Student: The target is a protein containing a lysozyme inhibitor LprI-like N-terminal domain. Where does the binder sit on it?

Tutor: On a mostly helical surface, with hydrophobic patches among charged residues and a proline-rich loop alongside. Every structure and binding effect we discuss is computed rather than measured.

Student: The target sequence is: MTRAALVALALLLPGPVLAQQRAQSAPRPDPLAQQVEQNIRTCIGSSQDMSLVARCMDSQRAVVAPRLDNAVERMLATQADPARRAGLAGVQAAWAQYRDARCDFAGTNPERGADAAADRAACLLQFDLGRTLEIEQLLAPPPPPPAQAPQRQQQRR

The starting design, a 92-residue minibinder, is: MEFASQEEYMFYRSLALFVPQLREENPDLSEEEIEELLEEFADNQGIPFSYEVFLEFAEEYDPDEEEVAYIRANSPVYQRYAFGIRLLLLRR

Co-folded model of the target and the binder:
């Protein structure tokens, strides 16, 4: 006398397959850089006046300045040793002197004529924003690069 | 190809990634206008530059999509050069 019990298997397949697009993150420029570019475009409008262009860029340099100042302050604060902190402040001062010299040089190119003033303004703004991003990366390093196939960076033999 | 300095290499690499985007955003720029823009920018930066060398480098430089995305998002050198060239374009 043996009763065969039928065990009902009530296993359903996993829930609905999500039709999920694999969205890769597009590269994104820094939001401040985008804002600065748009503000300058709006400021210039349709003008071809190079002194206005220079003033529009100088105005945005003033917008960048607090972020650069904050980045420098945080960078210096990473150094507990006073001699190291003073050395790093000296590095920042040397960078600022280089920027000024380079951009003064750019602003005196005789081949550029009236456009040279806008060249100086663009140079200064580009250096300040670039330095800001560089310091901020030192303070908060990006994730490591993704693993990839060998890159063709080698010179030919 | 081989460069005399890391700064020169980084400049050409940054341009190789940026110039295709510049062309897409500015379809009315001729190749001569792009050449003049890059030469002016290089002169302002104090970086030795040849447009012919750039074209050769750009043909040989073949990063995968993940590396391109990483550089564009995370390289302050790339972002500085891309931003600087766009500023020069705005004053035209």

Each trial mutates the best design so far. Does L87K compromise binding relative to the start?

Tutor: Yes, it is predicted to compromise it severely. L87, in the binder's fifth helix, rests against target M57, A122 and L125. With lysine, the binder has no reliable placement, probably because a charge suits this hydrophobic patch poorly. Leucine stays.

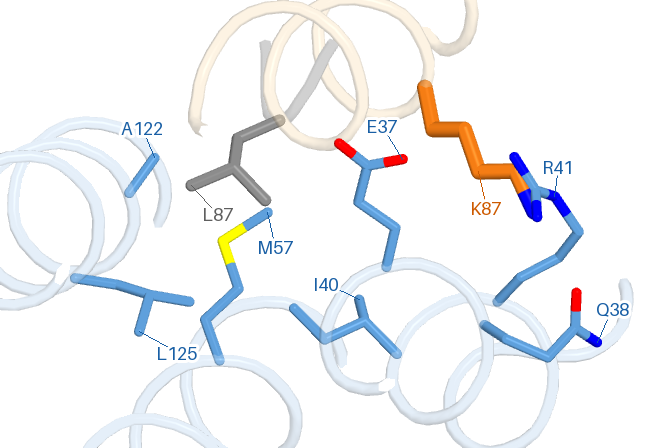
L87K overlaid on the earlier pose, with the old side chain gray, the new one orange and target residues, including M57, A122 and L125, blue. In every panel, a dashed line is a polar contact in that particular model; the text follows the consensus of the predictions, so the two can differ.

Student: I'm curious whether G46S leaves the target bound more firmly.

Tutor: No, about as firmly, by prediction. This binder loop glycine only grazes target R102. Serine hydrogen-bonds to it, but the backbone of binder R80 loses its bond to target Q126, so the changes may cancel. The mutation isn't kept.

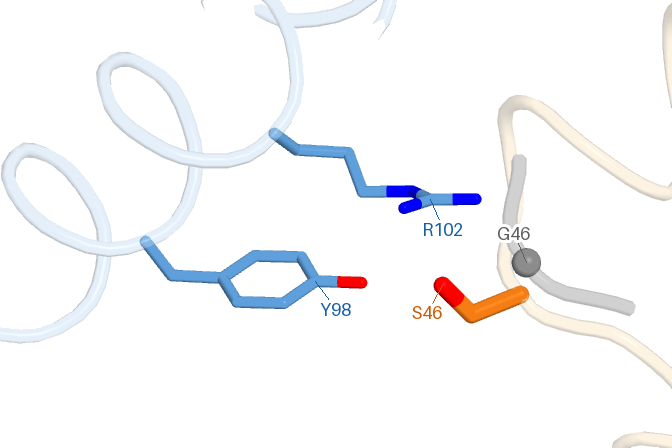
G46S beside target Y98 and R102.

Student: Is N74V neutral as far as binding goes?

Tutor: No, it's predicted to be highly detrimental. N74, in the binder's fourth helix, touches target P142 and bonds through its backbone to target Q137. Valine merely leans on Q137, the binder shifts, and other hydrogen bonds disappear. Its branching close to the backbone may fit badly here, and we keep asparagine.

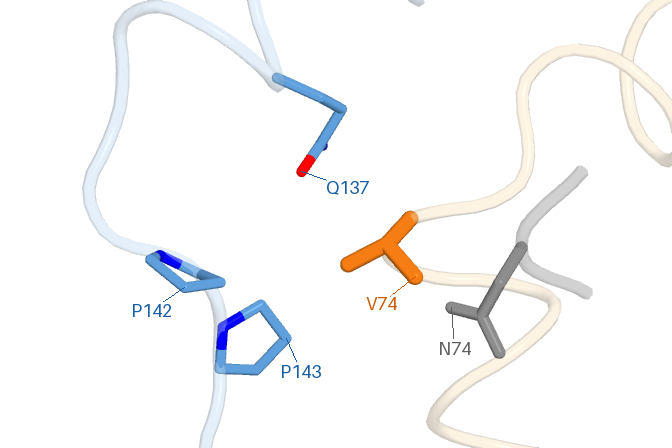
N74V with target Q137, P142 and P143.

Student: Does A69L compromise binding?

Tutor: No, it roughly matches the start in predicted binding. The larger side chain turns the fourth helix's glancing contact with target P27 into real packing, while binder Q79 leaves target L133. With no clear gain, alanine remains.

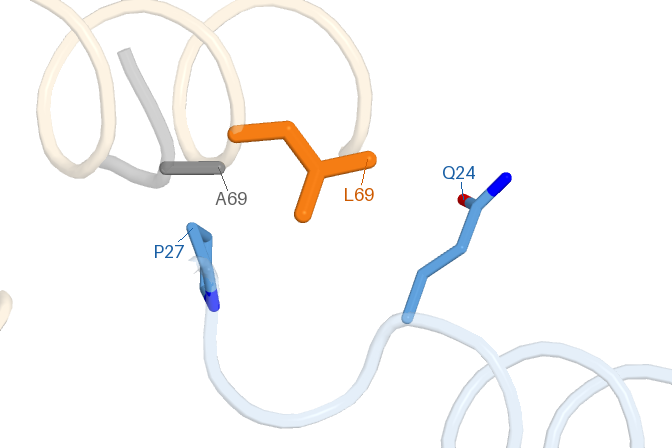
A69L near target Q24 and P27.

Student: Does Q45N leave the target bound more firmly?

Tutor: Yes, far more firmly in the prediction. Both amides hydrogen-bond from the binder's second helix to target Q126, but asparagine is one carbon shorter. Binder R80 now bonds to Q126 through its side chain instead of its backbone, and also meets target F127. The shorter amide may let this cluster fit more snugly. Q45N is carried forward.

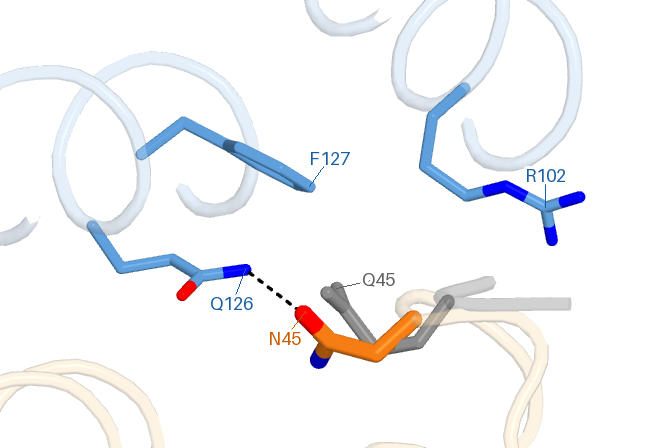
Q45N with target R102, Q126 and F127.

Student: On that background, is E66Y neutral?

Tutor: No, its computed effect is strongly detrimental. Tyrosine in the fourth helix touches target P146, as glutamate does, but the binder moves. Its Y70 loses a hydrogen bond to the target's P143 backbone, and its N74 leaves target P142. Added bulk or lost charge could be responsible. We retain glutamate.

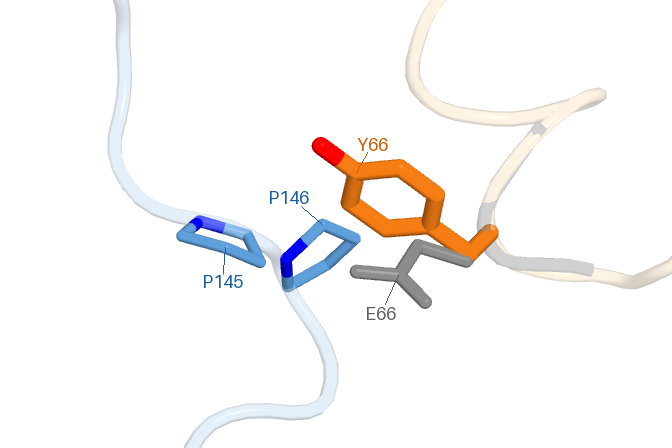
E66Y near target P145 and P146, with the old binder overlaid on the new pose.

Student: Does R80H compromise binding relative to the best design so far?

Tutor: Yes, predicted binding falls sharply. This fifth-helix arginine bonds to target Q126 and lies against Q126, F127 and G130. Histidine keeps all but the G130 contact and adds a bond to the Q126 backbone, while binder R91 leaves target A118. These contacts don't explain so large a drop. Arginine stays.

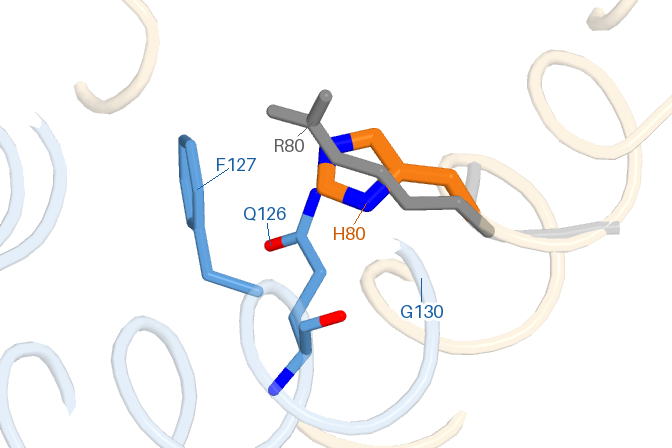
R80H beside target Q126, F127 and G130.

Student: I wonder whether L87F holds the target more firmly.

Tutor: No, much less firmly, as modelled. Leucine sits against target A122 and L125. The ring leaves A122, keeps L125 and reaches target V36, E37, Q126 and L129, while the binder shifts and its F83 loses V36. Phenylalanine seems too bulky despite its wider reach, so it is dropped. Taken with L87K, this suggests that both size and hydrophobicity matter.

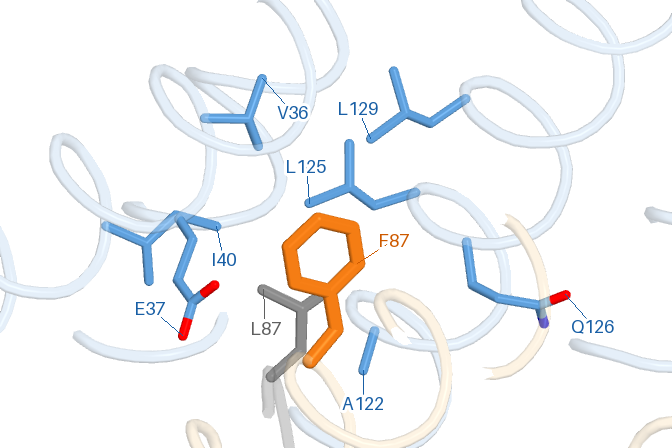
L87F among target V36, E37, A122, L125, Q126 and L129.

Student: Is E40I a neutral change?

Tutor: No, it's predicted to be beneficial. E40, in the binder's second helix, forms a salt bridge with target R112 but also lies near the negative target D119. Isoleucine packs against R112 without that repulsion, which plausibly outweighs losing the bridge. Binder D43 also gains a hydrogen bond to target N109, although binder R80 loses its bond to target Q126. E40I joins Q45N in the best design so far.

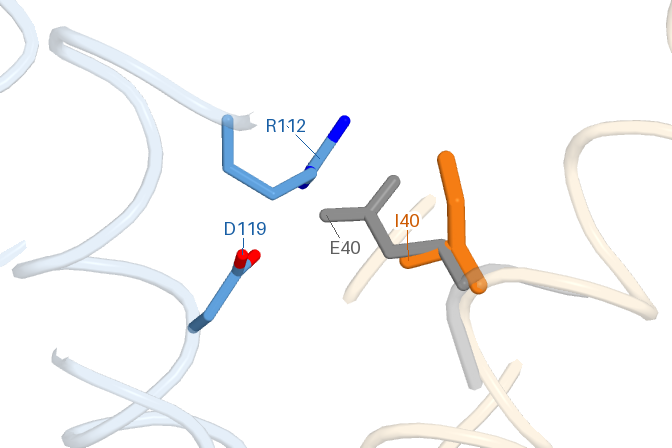
E40I with target R112 and D119.

Student: Does E66D compromise that design's binding?

Tutor: No, the prediction is about level. Aspartate is shorter but preserves both the negative charge and the contact with target P146, which may be why it is tolerated where tyrosine isn't. It isn't adopted.

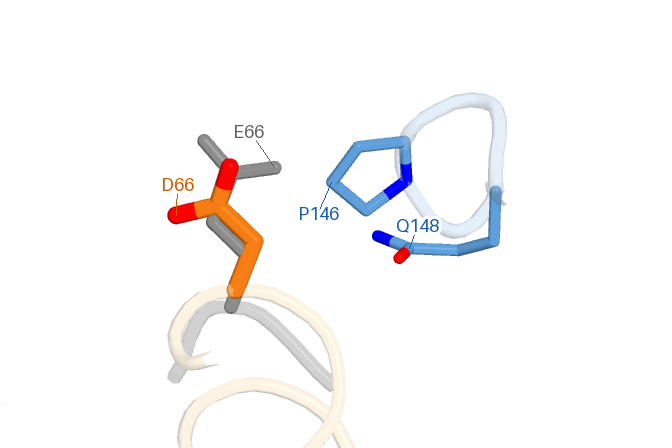
E66D near target P146 and Q148.

Student: Is the target bound more firmly with R80L?

Tutor: No, it's expected to be held about as firmly. Leucine covers target Q126, F127 and G130 just as arginine does, although the binder shifts and gives up some contacts with the proline-rich loop. Packing seems to matter more than charge at this position. R80 remains.

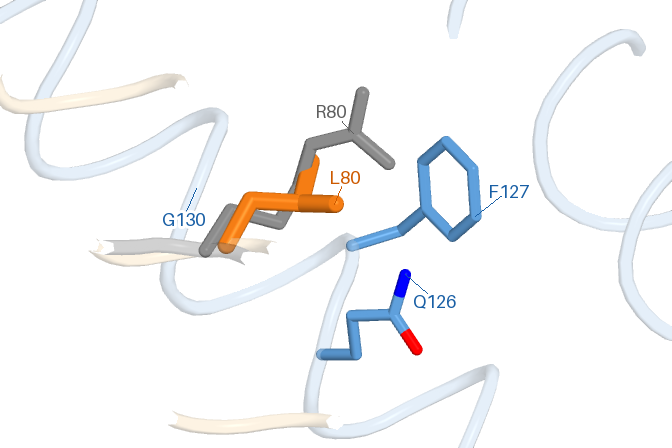
R80L beside target Q126, F127 and G130.

Student: Is D62G neutral for binding?

Tutor: Yes, essentially neutral by prediction. This binder loop aspartate only brushes target R156, and glycine makes no lasting contact, so there is probably little to lose. We leave it as aspartate.

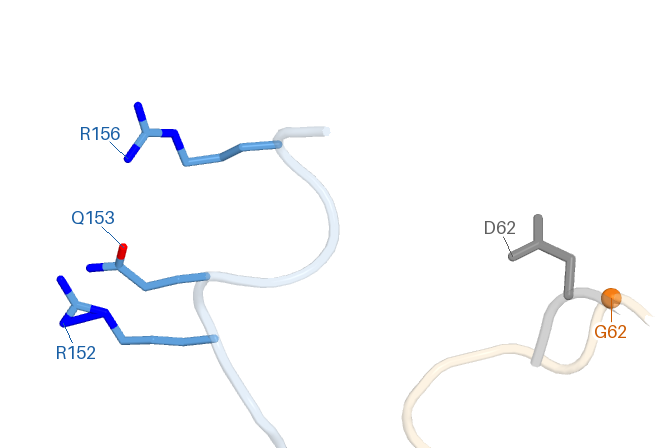
D62G with target R152, Q153 and R156.

Student: Does Y70G compromise binding?

Tutor: Yes, it weakens computed binding. The fourth-helix tyrosine lies along target P144, P145 and P146 and hydrogen-bonds to the P143 backbone. Glycine loses all of this, and the shifted binder also loses bonds to target Q126 and Q137. Aromatic rings pair well with prolines, and glycine tends to destabilize helices, so both may contribute. Tyrosine stays.

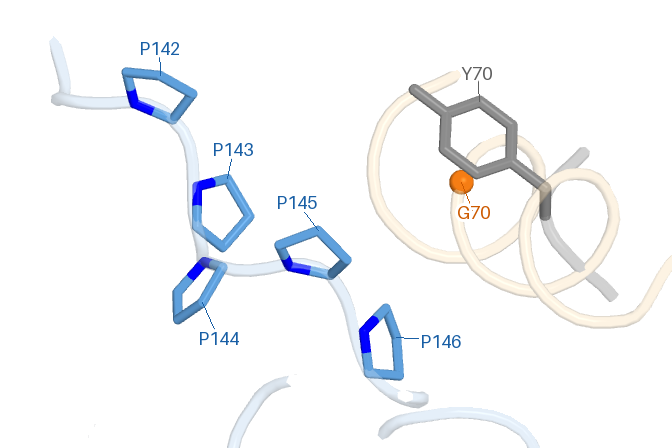
Y70G alongside target P142 through P146.

Student: I'm curious whether G84D gives a firmer hold.

Tutor: No, the predicted hold is far weaker. G84, in the fifth helix, scarcely meets target Q126. Aspartate brings a negative charge near target E37, and the binder adopts a different pose. Repulsion, crowding or both are likely causes, and glycine is retained.

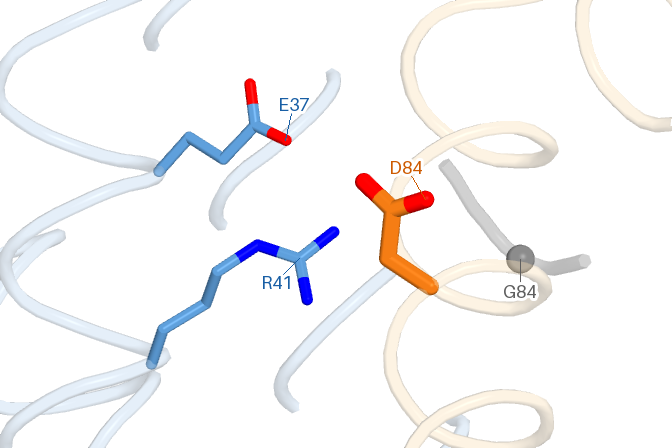
G84D near target E37 and R41, with the old binder overlaid on the new pose.

Student: Is L90G neutral?

Tutor: Yes, about neutral as modelled. This fifth-helix leucine rests on the target's I40 and R41, whereas glycine just skims target R41 and I44. The binder shifts, and new contacts, including a salt bridge from its E7 to target R102, may compensate. The mutation isn't carried forward.

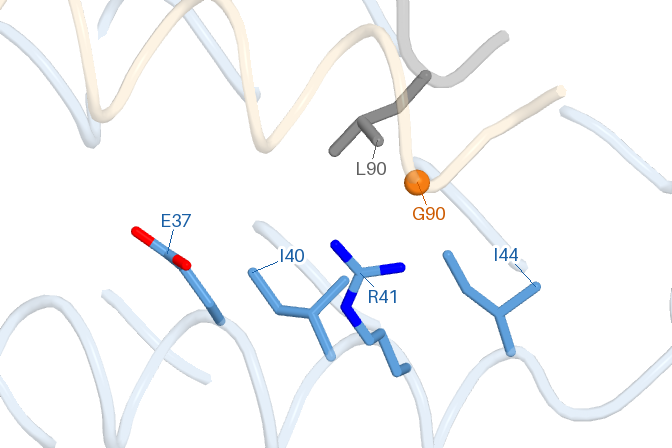
L90G with target E37, I40, R41 and I44.

Student: Does P76I compromise binding?

Tutor: Yes, predicted binding is weaker. Isoleucine in the fifth helix meets the same target residues as proline, L133, E134 and Q137, but the binder moves and its Y70 loses target P143, P144 and P145. Proline's rigid ring may help position the neighboring helix, and we keep it.

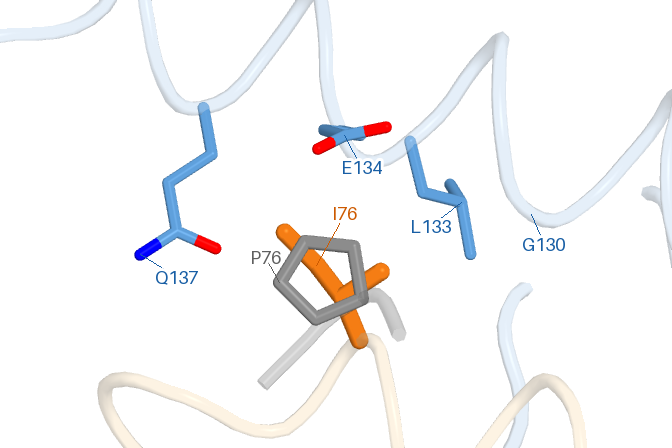
P76I beside target G130, L133, E134 and Q137.

Student: Does R80F leave the target bound more firmly?

Tutor: No, about as firmly, according to the prediction. Phenylalanine keeps arginine's packing with target Q126 and F127, loses G130, and bonds to Q126 through its backbone. The pose shifts, and binder N44 gains hydrogen bonds to target N109 and D119. Since this ring is tolerated, losing G130 alone is unlikely to explain R80H, though that trial precedes E40I. Arginine stays.

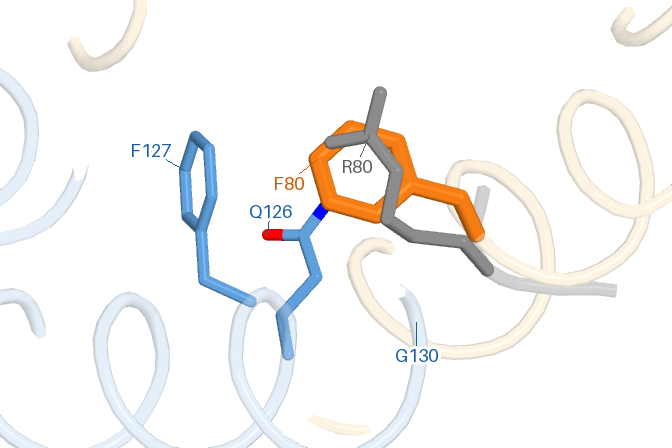
R80F beside target Q126, F127 and G130.

Student: Which design is best overall?

Tutor: The one carrying Q45N and E40I, which has a confidently modelled interface and far better predicted binding than the start.

Its sequence is: MEFASQEEYMFYRSLALFVPQLREENPDLSEEEIEELLEIFADNNGIPFSYEVFLEFAEEYDPDEEEVAYIRANSPVYQRYAFGIRLLLLRR

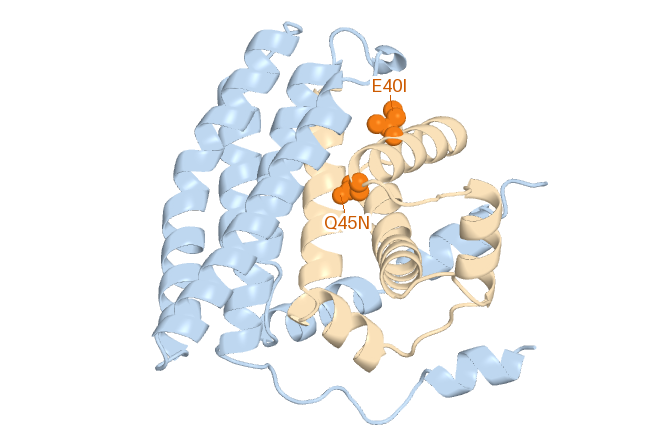
The whole final complex, with the target pale blue, the binder pale orange and the E40I and Q45N side chains as orange spheres.

Student: What does this target want from a binder?

Tutor: The predictions favor a hydrophobic face on the binder's fifth helix, with leucine at 87 against target A122 and L125, glycine at 84, and proline at 76 against target L133. Position 80 accepts arginine, leucine or phenylalanine over target Q126 and F127. Binder F83 and R91 make broad contacts too, though no trial tests them.

In the second helix, they favor a short amide at 45 bonding to target Q126, and an uncharged, hydrophobic side chain at 40 beside target R112 and D119. In the fourth, they favor tyrosine at 70 along the target's prolines, asparagine at 74 by target Q137, and either acidic residue at 66. Binder positions 46, 62, 69 and 90 tolerate the mutations tried.

They argue against lysine or a bulky ring at 87, an acid at 84, histidine at 80, valine at 74 and tyrosine at 66, and less strongly against stripping the ring from 70 or putting isoleucine at 76. Overall, they favor side chains whose size and charge fit their surroundings over those that simply touch more of the target.